Scientist: The target is a recombinase family protein from Bacillota: MRKYGYGRVSEKDQNEDRQLTTLREQGIPEEYTFFDEDSGKNFDRPEYQLLKRVMHEGDILFVKSINRFGRNKQDILKEWRWLIYAKIHVVVIDIPILDTRKYEEVIGQLIMDVVLQILKLACRRGT

The starting nanobody, numbered sequentially along its chain, is: QVQLQESGGGLVQAGDSLRLSCAASGRTSSIISMGWFRQAPGKEREFVAGIRFILDLTHYADFVKGRFTISRDNVKNTVYLQMNSLKPEDTAVYYCAAKTSSRGLTRLSSYAYWGQGTQVTVSS

Predicted complex (target, then binder):
């Protein structure tokens, strides 16, 4: 069982530093942390694709927030389901209920669907 | 605290091969990845190839198209770039770089340490 970290950064380095600090606090070594650049022009995620190739069943992927999986609900759900199907545990640090180690696969998918609906309502409040 | 020394550059003809080496010395235990960048005259420095030391995971720029191979010697902290089927467009100064952060392999700002560079010239 291995812990991995994933993040995405814009050209602003400050957001990357916060993600790195958060991942480090979870005990994830920097060599197991993968970062993509958010160019905004195309959605090219070479580090995420590499990460998907090396993770195995029983591994744990940590991200700070769910928007690291995609820019919209459909993409986020697609990647979440892929990870659950691959039997890779996912931990969303900012939303602890999204720790898939706590749930069976079906329940984990349902909880993500519910959380995404709640987050659409809450995003207006600066959450 | 980390010194990088490139070697193996030179003048070759189109279609030839070269092998670049980069030896890391000093406090090398903090290095998590190494990579090769190149800078042609009048152009910006660009990513060529990188290797993460964990699992020896490699990544290549699209223009490489399978012509170059990055590898390393775990014991010697040395990284190699095997360059095959060289083209005049590959003419540049090639820089070895090392990073100690988990930022992406292709970003210049990810790399804290740089070598002095080695010239590769490919004549037509």
């Amino acid at each position: 069982m291995r812990k991995y970290g994933y993040g995405r950064v814009s050209e602003k380095d400050q957001n990357e530093d916060r993600q790195l600090t958060t991942l480090r606090e979870q005990g994830i070594p920097e060599e197991y942390t993968f970062f993509d650049e958010d160019s905004g022009k195309n959605f090219d995620r070479p580090e995420y694709q590499l990460l998907k190739r090396v993770m195995h069943e029983g591994d744990i992927l940590f991200v700070k927030s769910i928007n690291r999986f995609g820019r919209n609900k459909q993409d986020i759900l697609k990647e979440w389901r892929w990870l659950i199907y691959a039997k890779i545990h996912v931990v969303v640090i900012d939303i602890p209920i999204l720790d898939t180690r706590k749930y069976e696969e079906v329940i984990g998918q349902l909880i993500m669907d519910v959380v995404l609906q709640i987050l659409k309502l809450a995003c207006r409040r600066g959450t | 605290q980390v010194q990088l020394q490139e070697s193996g550059g030179g003048l070759v003809q189109a279609g030839d091969s070269l092998r670049l080496s980069c030896a890391a010395s000093g406090r090398t235990s903090s290095i998590i990845s190494m990579g090769w960048f190149r800078q042609a005259p009048g152009k910006e420095r660009e990513f060529v190839a990188g290797i993460r030391f964990i699992l020896d995971l490699t990544h290549y720029a699209d223009f490489v198209k399978g012509r170059f191979t990055i590898s390393r010697d775990n014991v010697k902290n040395t990284v190699y770039l095997q360059m095959n089927s060289l083209k005049p467009e590959d003419t540049a100064v090639y820089y070895c770089a090392a990073k100690t952060s988990s930022r992406g392999l292709t970003r210049l700002s990810s790399y804290a340490y740089w070598g002095q560079g080695t010239q590769v010239t490919v004549s037509s």

Colleague: All structures and binding changes here are computed predictions, not measurements.

Scientist: What does Ser102Tyr do in the nanobody's CDR3?

Colleague: Ser102 rests against the target's Glu30 and Thr33, and its backbone hydrogen-bonds to Glu30. The mutant is predicted to bind worse and has no reliable placement. A large ring may not fit there.

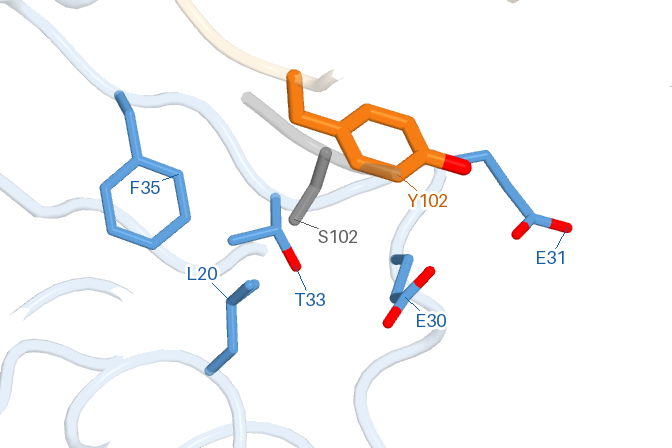
Ser102Tyr near target Glu30 and Thr33, with the old side chain gray, the new one orange and target residues blue. In every panel, a dashed line is a polar contact in that particular model; the text counts only contacts that most of the models share.

Scientist: And Ser102Asn, at that same contact with Glu30 and Thr33?

Colleague: Predicted binding is worse, and the docking is uncertain. Asparagine is polar like serine, so even modest extra bulk may be too much.

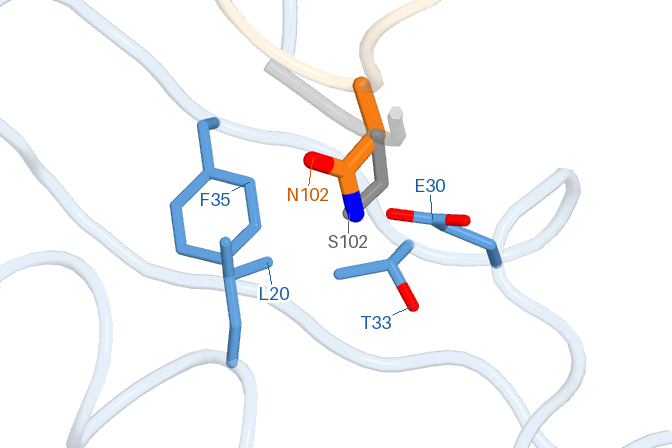
Ser102Asn near target Glu30 and Thr33.

Scientist: What about Ile32Val in CDR1?

Colleague: Ile32 leans on Glu31 in a target loop. The variant is predicted to bind worse, with no dependable pose. Perhaps the shorter valine cannot reach as well.

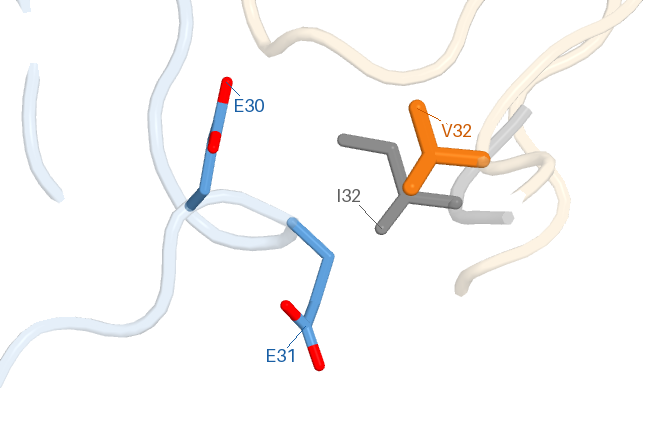
Ile32Val near target Glu30 and Glu31.

Scientist: Suppose Ile32Tyr comes with Ile54Ala in CDR2?

Colleague: Both isoleucines touch the target's Glu31, and Ile54 also meets its Tyr32. Predicted binding is about the same. The new tyrosine covers Glu30 and Glu31, while alanine keeps the old contacts. The binder's Leu55 gains contact with target Tyr32, but its Arg107 loses a salt bridge to Glu37, so gains and losses may cancel.

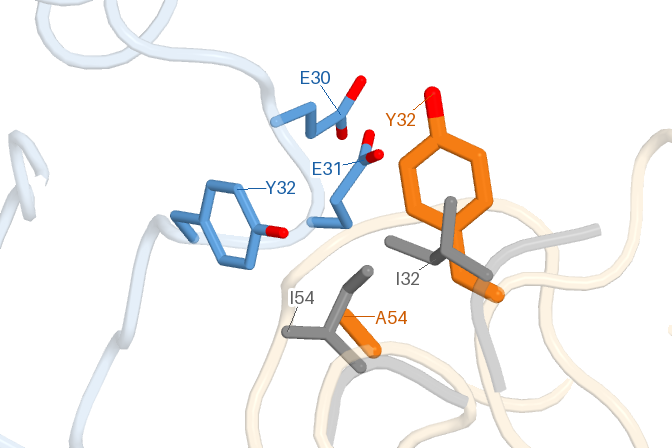
Ile32Tyr and Ile54Ala near target Glu30, Glu31 and Tyr32.

Scientist: How does Arg52Thr fare?

Colleague: Arg52, in CDR2, hydrogen-bonds to the target backbone at Glu31 and Thr33, lies against Phe34 and forms a salt bridge with Glu47. Threonine is predicted to bind worse, and the complex is poorly defined. It probably lacks the length and charge to engage Glu47.

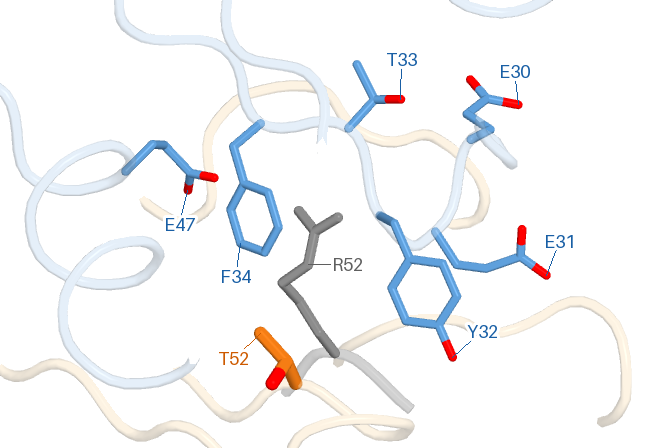
Arg52Thr near target Glu31, Thr33, Phe34 and Glu47.

Scientist: And Leu105Ile in CDR3?

Colleague: Leu105 only grazes the target's Glu47. Predicted binding is essentially unchanged. Isoleucine settles against Glu47 and its backbone hydrogen-bonds there, but that apparently adds little.

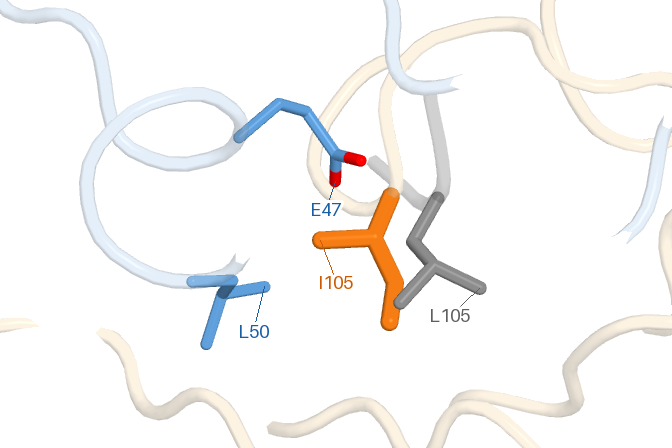
Leu105Ile near target Glu47 and Leu50.

Scientist: What if Arg52Ala, Ser101Arg, Ser102Trp and Leu105Ile come together?

Colleague: Arg52 bridges to the target's Glu47, which Leu105 brushes. Ser102 bonds to Glu30, which Ser101 scarcely reaches. The combination is predicted to bind worse and cannot be placed reliably. Earlier rounds make the lost charge at 52 and the bulk at 102 plausible causes, though neither is isolated.

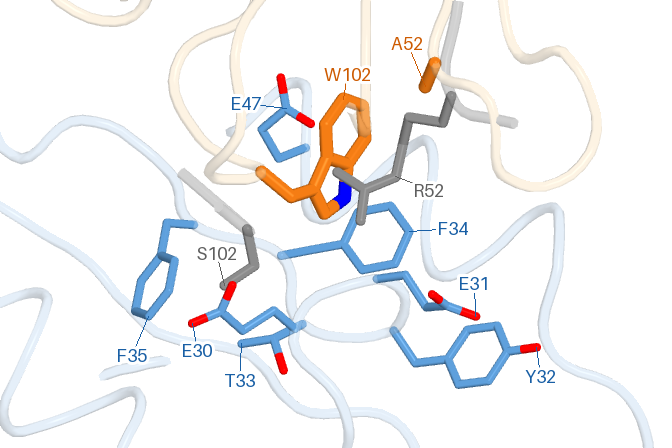
Ser102Trp and Arg52Ala near target Glu30, Phe34 and Glu47.

Scientist: What comes of Ile32Lys with Ile54Val?

Colleague: These isoleucines sit against the target's Glu31 and, for Ile54, Tyr32. Predicted binding holds level. Lysine forms a salt bridge with Glu31, valine keeps the old contacts, and the binder's Ser102 adds a hydrogen bond to the Glu30 backbone. A salt bridge on a loop may barely repay the cost of shedding water.

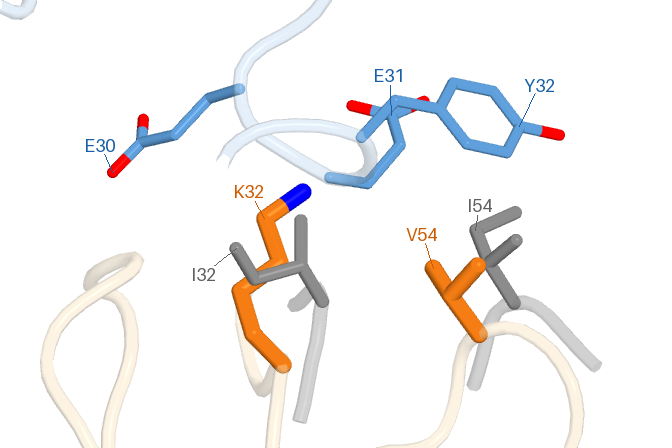
Ile54Val and Ile32Lys near target Glu30, Glu31 and Tyr32.

Scientist: And Ser101Gly with Arg107Lys, both in CDR3?

Colleague: Ser101 skims the target's Glu30, while Arg107 forms salt bridges with Glu16 and Glu37. The pair is predicted to bind about as well, though the pose is uncertain, so that is weak evidence that lysine can stand in. The starting design remains the running best.

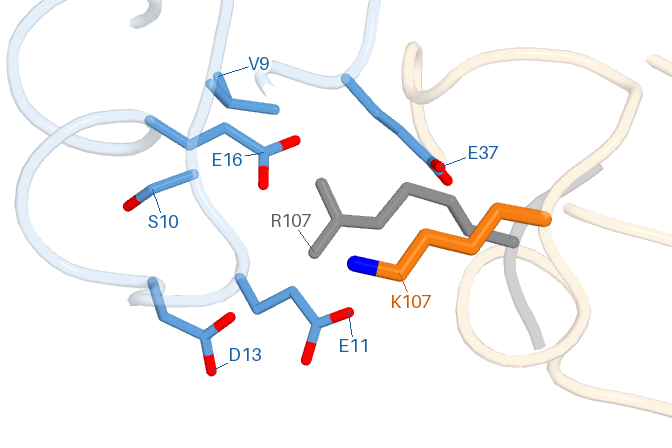
Arg107Lys near target Glu16 and Glu37.

Scientist: How about Arg52Leu with Ser102His?

Colleague: Arg52 spans the target's Phe34 and Glu47, and Ser102 sits by Glu30 and Thr33. This variant is predicted to bind worse, without a trustworthy pose. Leucine cannot form a salt bridge and histidine may crowd its site, so either could be responsible.

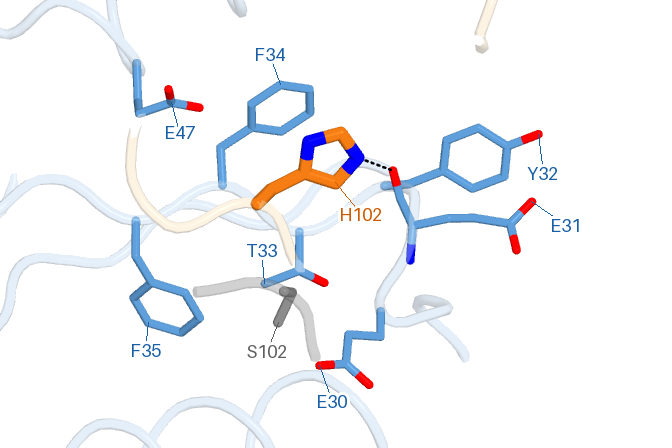
Ser102His near target Glu30 and Thr33.

Scientist: What happens with Arg52Lys and Leu105Gly?

Colleague: Arg52 holds the target's backbone, Phe34 and Glu47, while Leu105 hardly meets Glu47. The pair is predicted to bind better and becomes the running best. Lysine gives up the backbone bonds but keeps Phe34 and the salt bridge, suggesting that a long, positive side chain is what matters. Glycine lightly touches Phe35 and Glu47 and may let CDR3 settle, since the binder's Ser101 now hydrogen-bonds to Glu30 and its Arg103 reaches Leu20. The credit cannot be divided between the mutations.

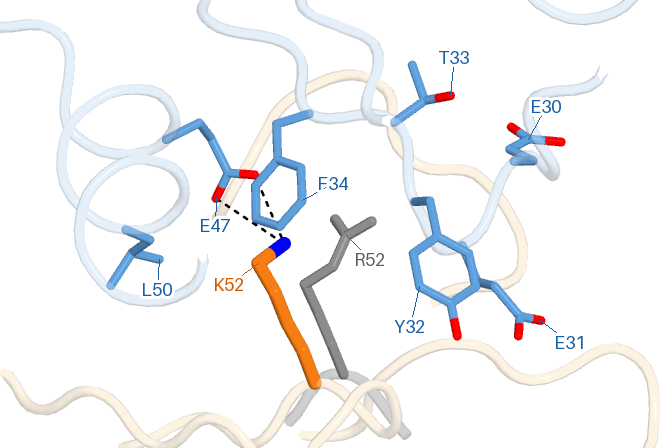
Arg52Lys near target Phe34 and Glu47.

Scientist: From there, what do Leu57Ser and Arg103Lys do?

Colleague: Leu57, in CDR2, nestles against Leu50 and Val54 on a target helix. Arg103, in CDR3, lies along Glu16 and Leu20 and forms a salt bridge with Asp17. Predicted binding is far worse, with no clear docking. Serine probably abandons the hydrophobic patch, and lysine may not replace arginine's broad charged tip, but their effects are not separated.

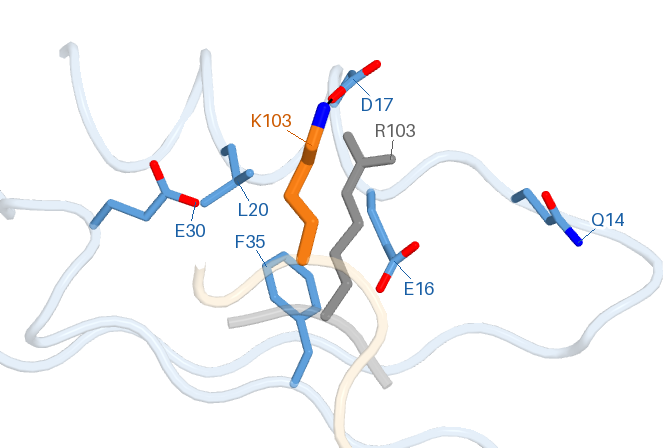
Arg103Lys near target Glu16, Asp17 and Leu20.

Scientist: And Thr100Tyr with Arg107Tyr?

Colleague: Thr100, in CDR3, has no lasting target contact, while Arg107 pairs with Glu37. Predicted binding hardly moves, and neither mutation is kept. Tyr100 just brushes the target's Glu30, and Tyr107 its Glu37. That salt bridge therefore seems dispensable here.

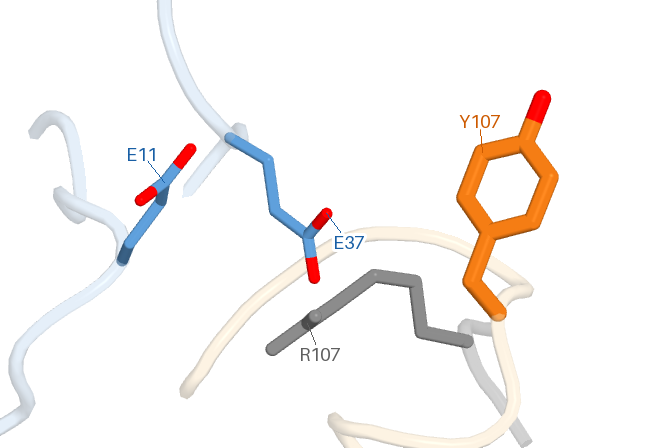
Arg107Tyr near target Glu11 and Glu37.

Scientist: What does Ile54Ala do alone?

Colleague: Ile54 still lies against the target's Glu31 and Tyr32. With alanine the design is predicted to bind better, making it the running best. Those contacts persist, and the neighbouring binder residue Leu55 gains target Tyr32 and Phe34. The smaller side chain probably lets Leu55 approach these rings. The earlier pairing with Ile32Tyr was neutral, so context seems to matter.

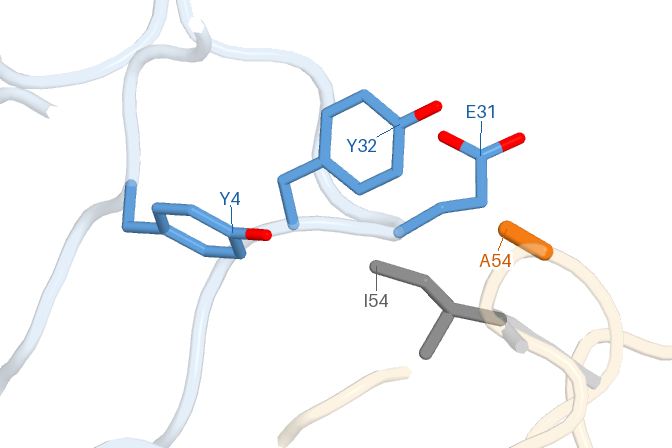
Ile54Ala near target Tyr4, Glu31 and Tyr32.

Scientist: What about Leu55Tyr with Gly105Ser?

Colleague: Leu55 sits among the target's Tyr32, Phe34 and Val54, and Gly105 makes faint contact with Phe35. The variant is predicted to bind far worse, and its placement is unreliable. Tyrosine may be too large and polar for that hydrophobic niche, although serine could also restrict CDR3.

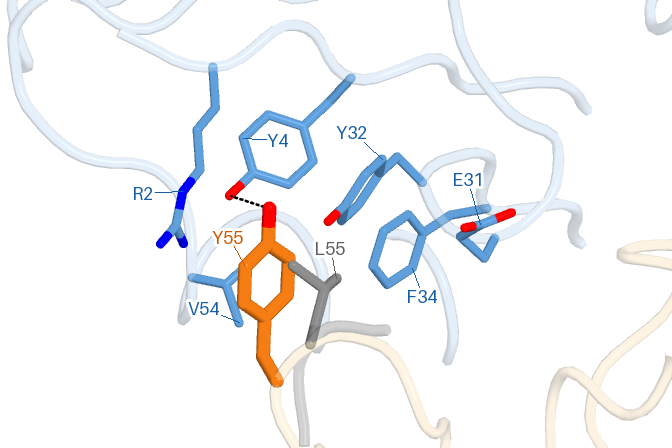
Leu55Tyr near target Tyr32, Phe34 and Val54.

Scientist: And Ile32Tyr, Ser33Gly, Phe53Leu and Thr106Asp together?

Colleague: Ile32 now only grazes the target's Glu31, and the others, one in each CDR, make no sustained contact. The set is predicted to bind better and becomes the running best. The new tyrosine covers Glu30 and Glu31 and hydrogen-bonds to the Thr33 backbone, while the binder's Arg103 gains Phe35. Gly33 and Leu53 still lack steady contacts. Asp106 lies near the like-charged Glu47, and hydrogen bonds from Ser101 to Glu30 and Gly104 to Glu16 disappear. The tyrosine plausibly outweighs these costs, but no variant isolates it.

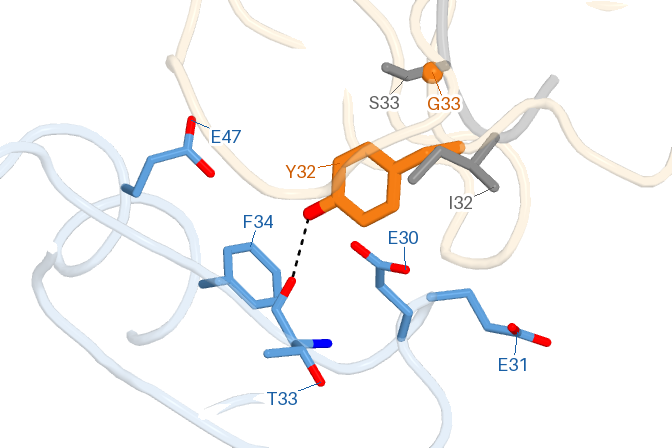
Ile32Tyr and Ser33Gly near target Glu30, Glu31 and Thr33.

Scientist: Which design is best overall?

Colleague: That one, carrying Ile32Tyr, Ser33Gly, Arg52Lys, Phe53Leu, Ile54Ala, Leu105Gly and Thr106Asp. It is predicted to bind far better than the start, with a confidently modelled interface: QVQLQESGGGLVQAGDSLRLSCAASGRTSSIYGMGWFRQAPGKEREFVAGIKLALDLTHYADFVKGRFTISRDNVKNTVYLQMNSLKPEDTAVYYCAAKTSSRGGDRLSSYAYWGQGTQVTVSS

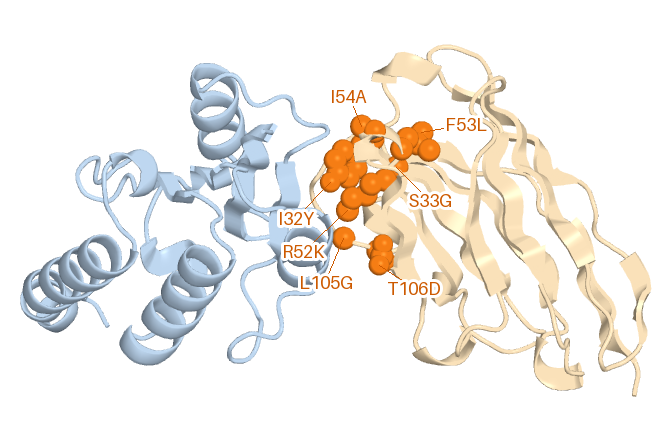
The final complex, with the target pale blue, the binder pale orange and side chains that differ from the start as orange spheres.

Scientist: So what does this target want from a binder?

Colleague: The predictions favor covering a hydrophobic patch while complementing the acidic residues around it. The binder's Leu55 and Leu57 cover the target's Tyr4, Tyr32, Phe34, Leu50 and Val54, with a small alanine at 54 apparently making room. Binder position 52 needs a long, positive side chain for Phe34 and Glu47. A small serine at 102 suits Glu30, and arginine at 103 suits Glu16 and Phe35. Tyrosine at 32 and glycine at 105 belong to favored combinations, while 107 seems more tolerant.

The predictions argue against uncharged replacements at 52, larger side chains at 102 and valine at 32. Polar replacements at 55 or 57 and lysine at 103 also look risky, though each appears only alongside another mutation.